The ycnE monooxygenase from Bacillales poses a problem of mixed chemistry. At this site, helices and strands present aliphatic and aromatic side chains among arginines and acidic residues, so a binder has to cover nonpolar surface while accommodating charges of both signs.

Target sequence: MEITITAILKAHPGKEEALQQALDAVIPPSRQEEGCLTYVLHESIDEPGTFVFYEKYRDEAALDAHINSDHYQAYRKQAETLLAVRDVYRLREI

Starting antibody Fv: VH: QVQLVQSGAEVKKPGASVKVSCKASGYSFTIYYMHWVRQAPGQGLEWIGYIKPSNGNTYYNQKFKNRVTMTRDTSTSTAYMELSRLRSEDTAVYYCAREDNFSPLTREGFDIWGQGTTLTVSS VL: DIQMTQSPSSLSASVGDRVTITCKASQSLTYGIFSYLNWYQQKPGKAPKLLIYAASRLQSGVPSRFSGSGSGTDFTLTISPVQAEDFATYYCQQSLNDSTTFGAGTKLELK

Here is the predicted structure of the unmutated complex.
């Protein structure tokens, strides 16, 4: 069963540029993952600096592989001090 | 360095209240859940509840829900647990612990713990 | 509430031994491909330390002589070979739902 992820991300004040760089760096290698079907970053029109990932993975094993990848772990290490808001939803289509 | 530093030991009489603090450093306080766990002398671990620092929402063990209040101050990266109407059986070490909930798939346990705060309740 | 039963409550071992500690849950802790069961080590006067999460995944910085296995309701922590610093109390914890619970603990003592 495919897994859809939406992640809402916002930096601490003054950390916006560093967050943008970390987000930009994680995108290309994530898209190269065999089990990553969609990996798209959006920015809120009404709240500049609020970012939203829309992601799709083939199954739970594919999402697990993404989470354990070097590029995701590098992103997580950076994000751990940059993010003020991190809301993540695992979704199914209704 | 990621760490949690708790307030010092407390001695209270039955019927009083106690408020324990837990200051986080080395990570973004607002994106991880903070739990409180206690351990009575010679006993095992007992979970009290957690707070989501981002919005202040709490979830309490039913045993404590009428006596516990968890709060936080995001400007100081500090979580608080207040326990009221203290009894002698509340004598324990109280720990704060960070839940590693960064993964959307797995809950990865409590990876960082405070040093503990000893509470003694005696008449 | 999900009850967690650890056994044995205590055991003795020598350095070099293989030790197995079990944890049983009152209901399945497996959802999808993951099991929501964690293991902690605690030494006297110290806070617990996370060893294993998701039943079998080793926490960063934990020696590979610790391993976890099991699924459903039955889980095992294995220490092989036991070292001098491993004499401590071990707790399992279910993290399936928001109302997490710990086992009563297993004390590992030097024989």
């Amino acid at each position: 069963m495919e897994i859809t992820i939406t992640a809402i991300l916002k930096a601490h004040p003054g950390k916006e540029e560093a967050l943008q760089q970390a987000l930009d760096a994680v995108i290309p290698p994530s898209r190269q993952e065999e089990g990553c079907l969609t990996y798209v970053l959006h920015e809120s029109i009404d709240e500049p600096g609020t970012f939203v990932f829309y992601e799709k993975y083939r199954d739970e094993a594919a999402l697990d592989a993404h989470i354990n990848s070097d590029h995701y772990q590098a992103y997580r290490k950076q994000a751990e001090t940059l993010l003020a808001v991190r809301d993540v939803y695992r979704l199914r289509e209704i | 360095q990621v760490q949690l530093v708790q307030s010092g030991a407390e001695v209270k009489k039955p019927g009083a209240s106690v408020k324990v603090s837990c200051k986080a450093s080395g990570y973004s306080f607002t994106i991880y859940y903070m739990h409180w766990v206690r351990q009575a002398p010679g006993q095992g671990l007992e979970w009290i509840g957690y707070i989501k620092p981002s919005n202040g929402n709490t979830y309490y063990n039913q045993k404590f829900k009428n006596r516990v209040t968890m709060t936080r101050d995001t400007s100081t990266s500090t979580a608080y647990m207040e326990l009221s109407r203290l009894r002698s059986e509340d004598t324990a070490v109280y720990y704060c612990a960070r839940e590693d909930n960064f993964s959307p798939l797995t809950r990865e346990g409590f990876d960082i713990w405070g040093q503990g705060t000893t509470l003694t309740v005696s008449s | 509430d999900i009850q967690m039963t650890q056994s044995p409550s205590s055991l003795s071992a020598s350095v070099g031994d293989r030790v197995t500690i079990t944890c049983k849950a009152s209901q399945s802790l497996t959802y999808g491909i993951f099991s929501y069961l964690n293991w902690y080590q605690q030494k006297p006067g110290k806070a617990p330390k996370l060893l294993i999460y998701a039943a079998s995944r080793l926490q960063s910085g934990v020696p590979s002589r610790f391993s976890g296995s099991g699924s459903g309701t039955d889980f095992t922590l294995t220490i092989s070979p036991v070292q001098a610093e491993d004499f401590a109390t071990y707790y399992c914890q279910q993290s399936l739902n928001d109302s997490t619970t710990f086992g009563a603990g297993t004390k590992l003592e030097l024989k």

All structures and effects described here come from computational prediction, not measurement. H: and L: mark the binder's heavy and light chains, each numbered sequentially, and target residues have no prefix.

At the start, CDR-H1 lies along E80 and L83 to R86, CDR-H3 reaches across the helices and strands, and the light chain meets E60, A61 and D64. Each variant is made from, and compared with, the best design so far, called the baseline.

## Variant 1: CDR-L1

With L:Y36->E, computed binding goes up. Neither side chain holds a lasting contact with the target, but H:E108 gains a salt bridge to R76, so the benefit may be indirect. The mutation enters the baseline.

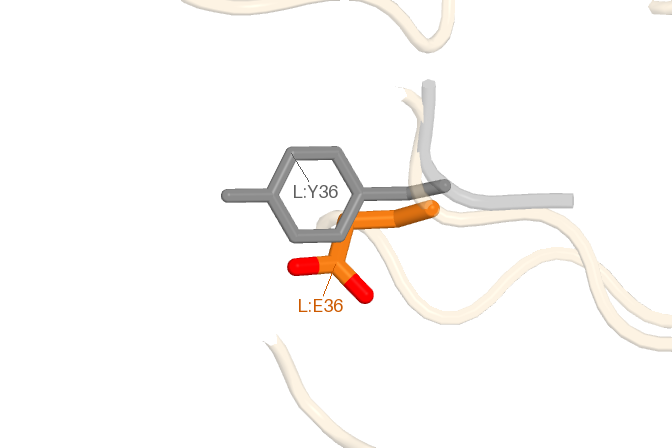
L:Y36->E, with the old side chain gray and the new one orange; target residues, blue in close-ups, are too distant to appear here. Only one of the repeated predictions is pictured each time, with dashes for its possible hydrogen bonds; the text follows the consensus of the predictions, so the two can differ.

## Variant 2: CDR-H2 and CDR-H3

Together, H:S54->R and H:S103->N are predicted to boost binding. Where serine had no stable partner, the longer H:R54 lies against V85 and forms a salt bridge with D87. H:N103 turns a glancing contact with I67 into packing, although H:P104 leaves L63. The new charge pair is a plausible contributor, but neither mutation is tested alone. Both are carried forward.

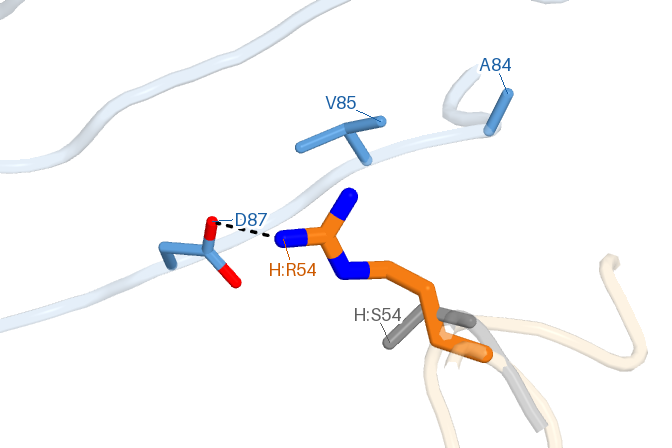
H:S54->R beside target residues A84, V85 and D87.

## Variant 3: CDR-H1

Computed binding goes down sharply with H:G26->Q and H:I31->F. H:Q26 gives up a faint contact with T81, while H:F31 keeps the isoleucine's partners L83, V85 and R86 and adds A84. Nearby, E80 loses its packing with H:Y27 and gains a hydrogen bond from H:Y32. These modest shifts do not explain so large a drop, and the baseline stands.

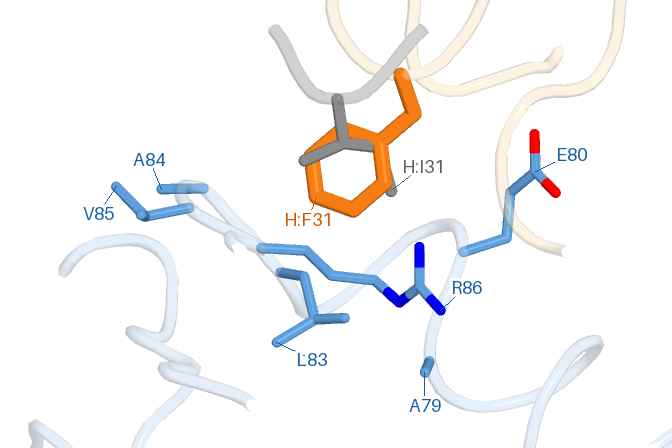
H:I31->F among target residues E80, L83, A84, V85 and R86.

## Variant 4: CDR-H1 and CDR-H3

Pairing H:I31->S with H:P104->G is predicted to diminish binding greatly. In the baseline, H:I31 covers L83, V85 and R86, while H:P104 rests on I67 and V88 and hydrogen-bonds to R90 through its backbone. The variant cannot be placed reliably on the target. Both mutations remove nonpolar bulk and glycine may loosen the loop, which could account for the result.

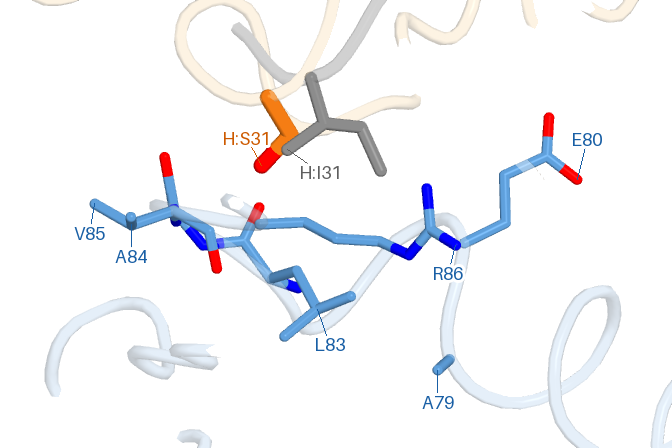
H:I31->S with target residues including L83, V85 and R86.

## Variant 5: CDR-H1 and CDR-H3

With H:Y27->H and H:F102->Q, computed binding goes far down. Histidine preserves the contact with E80, though H:Y32 loses its own. Glutamine retains R76 and R86, including the backbone hydrogen bond to R86, but lets go of Y72, Y75 and A79. Losing the ring against this helix is the likelier cause, although the pair leaves that unproven.

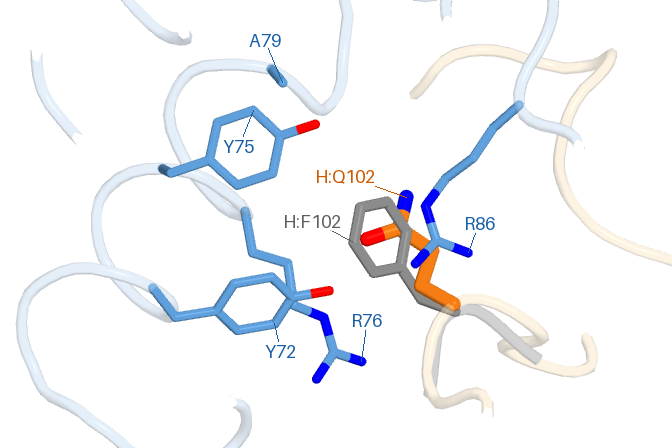
H:F102->Q facing target residues Y72, Y75, R76, A79 and R86.

## Variant 6: CDR-H3

The combination of H:N101->Y and H:P104->V is predicted to diminish binding severely. H:N101 only grazes R86, and tyrosine finds no lasting partner. Valine keeps the proline's contacts and adds I5 and L63, but between the mutations H:F102 comes away from Y72, Y75 and R76. Extra packing at one spot apparently cannot repay a disturbance elsewhere in the loop.

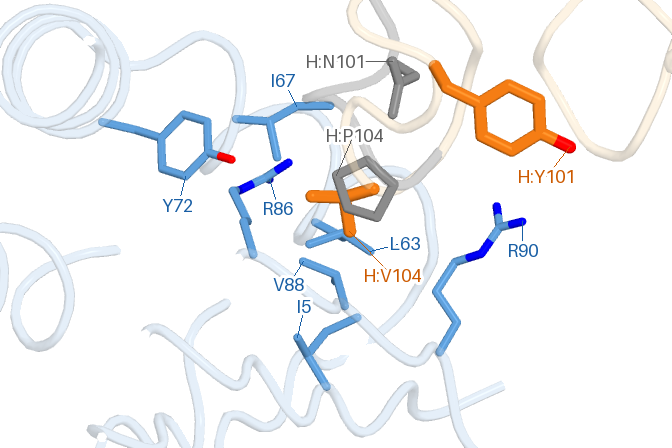
H:P104->V and H:N101->Y with target residues I5, L63, I67, Y72, R86, V88 and R90.

## Variant 7: CDR-H1

H:T30->S leaves computed binding about level. Both residues carry a hydroxyl and hydrogen-bond to the backbone of A84, suggesting that threonine's methyl group adds little. The baseline keeps H:T30.

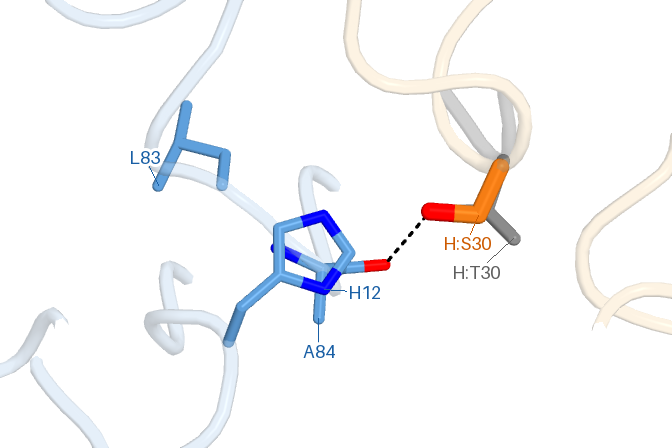
H:T30->S near target residues H12, L83 and A84.

## Variant 8: CDR-H3

Computed binding goes down steeply with H:F102->E and H:L105->H, and no dependable bound structure emerges. The baseline's phenylalanine lies along the helix from Y72 to A79, and its leucine touches L63, D64, I67 and R90. Charged or polar groups are costly to bury, so they probably suit these positions poorly, though their separate effects are unknown.

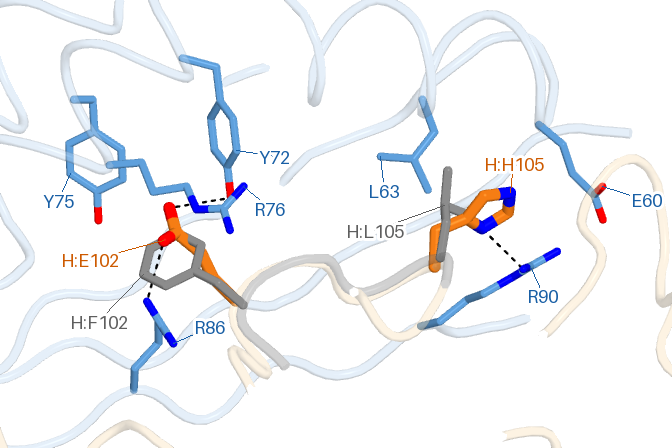
H:F102->E and H:L105->H with target residues E60, L63, Y72, Y75, R76, R86 and R90.

## Variant 9: CDR-H3

On its own, H:D100->R is predicted to diminish binding greatly. The aspartate forms a salt bridge with R76, whereas the arginine variant has no trustworthy placement. Reversing the charge probably replaces attraction with repulsion, and the longer side chain may also crowd the site.

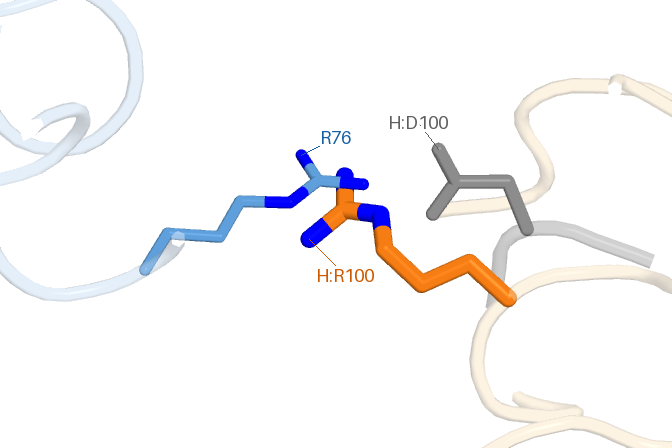
H:D100->R beside target R76, with the variant overlaid on the baseline's pose.

## Variant 10: CDR-H2 and CDR-H3

When H:R54->P accompanies H:D100->Y, computed binding goes down. Proline forfeits V85 and the salt bridge to D87. Tyrosine trades the salt bridge to R76 for packing against R76 and R86 and a hydrogen bond to R86, while H:F102 loses Y72, Y75 and R76. New contacts from H:Y32 to E80 and H:P104 to I5 seem insufficient to cover these losses.

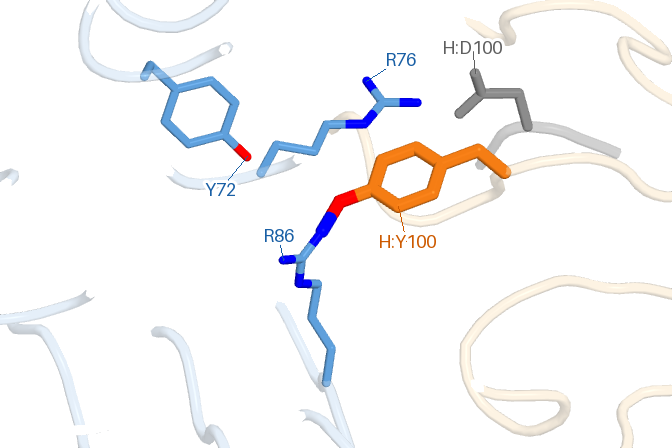
H:D100->Y with target residues Y72, R76 and R86.

## Variant 11: CDR-H2 and CDR-L2

H:R54->K with L:R57->S is predicted to diminish binding sharply. Lysine preserves both the V85 contact and the salt bridge to D87, whereas serine loses the light chain's salt bridge to D64. That points to L:R57 as the more important loss, although a cost from lysine cannot be excluded.

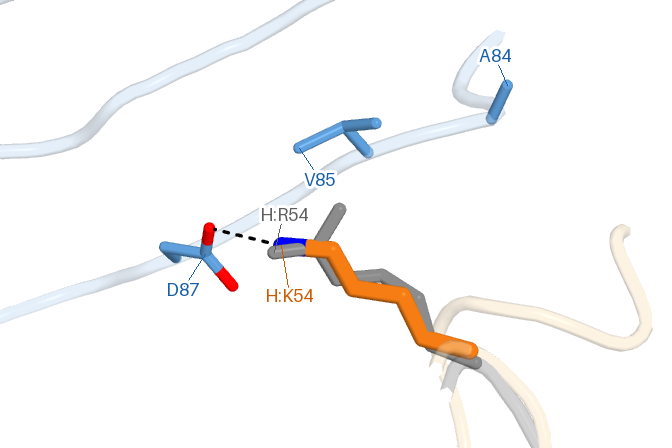
H:R54->K next to target residues A84, V85 and D87.

## Variant 12: CDR-H3 and CDR-L1

Computed binding goes down with H:F102->Q and L:F34->K. Here glutamine leaves the helix and merely brushes R86, D87 and V88. L:K34 gives up the phenylalanine's contact with D64 and brings a positive charge near R90. Lost packing and repulsion may both contribute, perhaps cushioned by a new salt bridge from H:D100 to R86 and packing of H:P104 with I5 and H:L105 with E60.

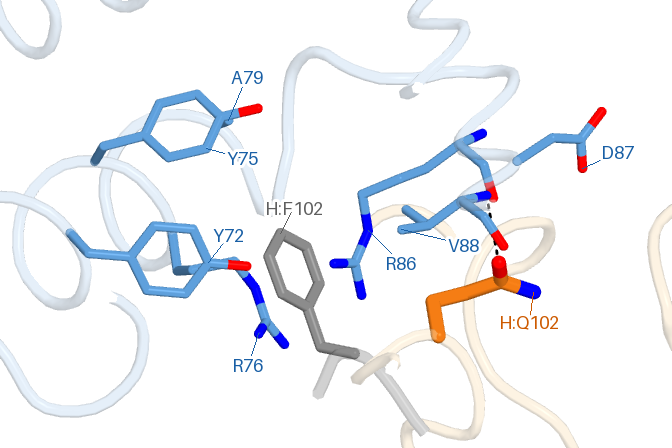
H:F102->Q with target residues Y72, Y75, R76, A79 and R86 to V88.

## Variant 13: CDR-H3

Combining H:D100->N and H:F102->S sends computed binding far down. Neutral asparagine loses the salt bridge to R76, and serine keeps only the backbone hydrogen bond to R86. H:E108 also parts from R76, while H:Y32 exchanges packing against E80 for a hydrogen bond to R76. That bond appears a poor substitute for charge pairing and aromatic cover.

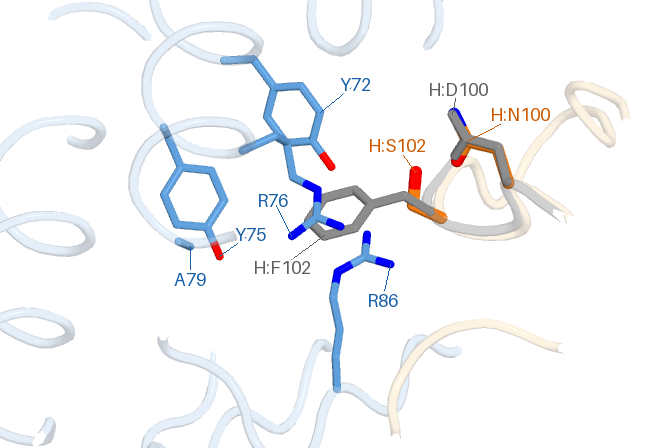
H:F102->S and H:D100->N opposite target residues Y72, Y75, R76, A79 and R86.

## Variant 14: CDR-H3 and CDR-L1

H:F102->W with L:Y31->K is predicted to boost binding. Tryptophan keeps Y72, R76 and R86, exchanges Y75 and A79 for E80, and adds a hydrogen bond to Y72. Around it, H:I31 reaches E80 and H:Y32 hydrogen-bonds to R76 and E80, while H:Y27 and H:R98 lose E80 and H:L105 loses I67.

L:K31 replaces a marginal contact with R90 by a nearby like charge, which looks unhelpful. The indole, an aromatic ring system that can also donate a hydrogen bond, is thus the likelier source of the gain, but it is not isolated. Both mutations join the baseline.

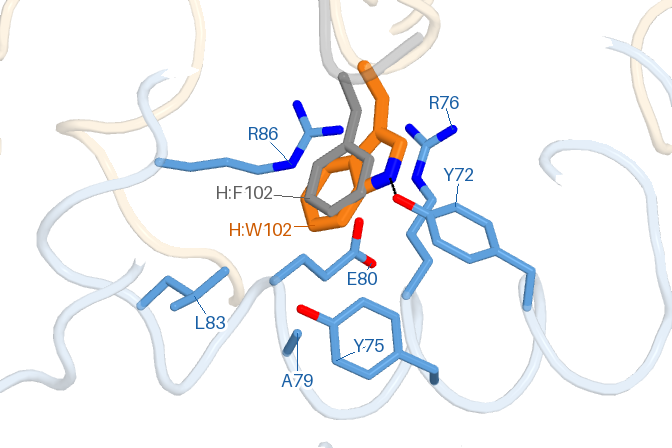
H:F102->W among target residues Y72, Y75, R76, A79, E80, L83 and R86.

## Variant 15: CDR-H2 and CDR-H3

With H:R54->S and H:P104->G, computed binding goes down heavily. Serine loses V85 and D87, and glycine gives up I67, V88 and the backbone hydrogen bond to R90, which it now only skims. Although H:W102 gains A79, H:N103 loses a hydrogen bond to D64 and H:L105 leaves E60, consistent with a less settled loop. Neither mutation is kept.

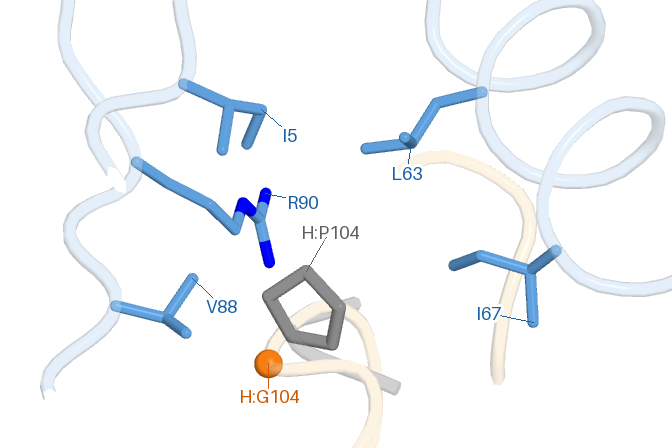
H:P104->G with target residues I5, L63, I67, V88 and R90.

## The resulting design

Variant 14 is the best overall, with predicted binding far above the start. It carries H:S54->R, H:F102->W, H:S103->N, L:Y31->K and L:Y36->E.

Final sequence: VH: QVQLVQSGAEVKKPGASVKVSCKASGYSFTIYYMHWVRQAPGQGLEWIGYIKPRNGNTYYNQKFKNRVTMTRDTSTSTAYMELSRLRSEDTAVYYCAREDNWNPLTREGFDIWGQGTTLTVSS VL: DIQMTQSPSSLSASVGDRVTITCKASQSLTKGIFSELNWYQQKPGKAPKLLIYAASRLQSGVPSRFSGSGSGTDFTLTISPVQAEDFATYYCQQSLNDSTTFGAGTKLELK

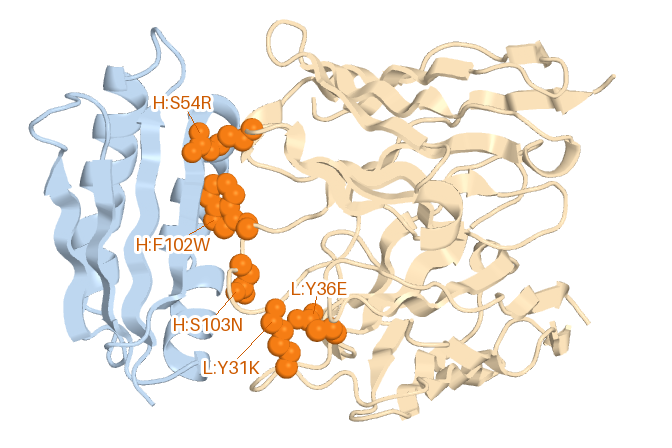
The final complex, with the target pale blue, the binder pale orange and side chains that differ from the start as orange spheres.

The predictions favor a large aromatic residue, as in H:W102, against Y72, R76 and R86, flanked by nonpolar packing from H:I31, H:P104 and H:L105. Around these they favor complementary charges: H:D100 for R76, H:R54 for D87 and L:R57 for D64. H:S28 and H:T30 hydrogen-bond to the target's backbone, and serine serves about as well at the latter. L:E36 is favored without a steady contact of its own.

Most of these preferences rest on paired mutations. Within that limit, the predictions argue against a positive charge in place of H:D100, nonaromatic polar replacements for H:W102, glycine in place of H:P104, and neighboring changes that pull the aromatic ring off its helix, even when they add contacts elsewhere.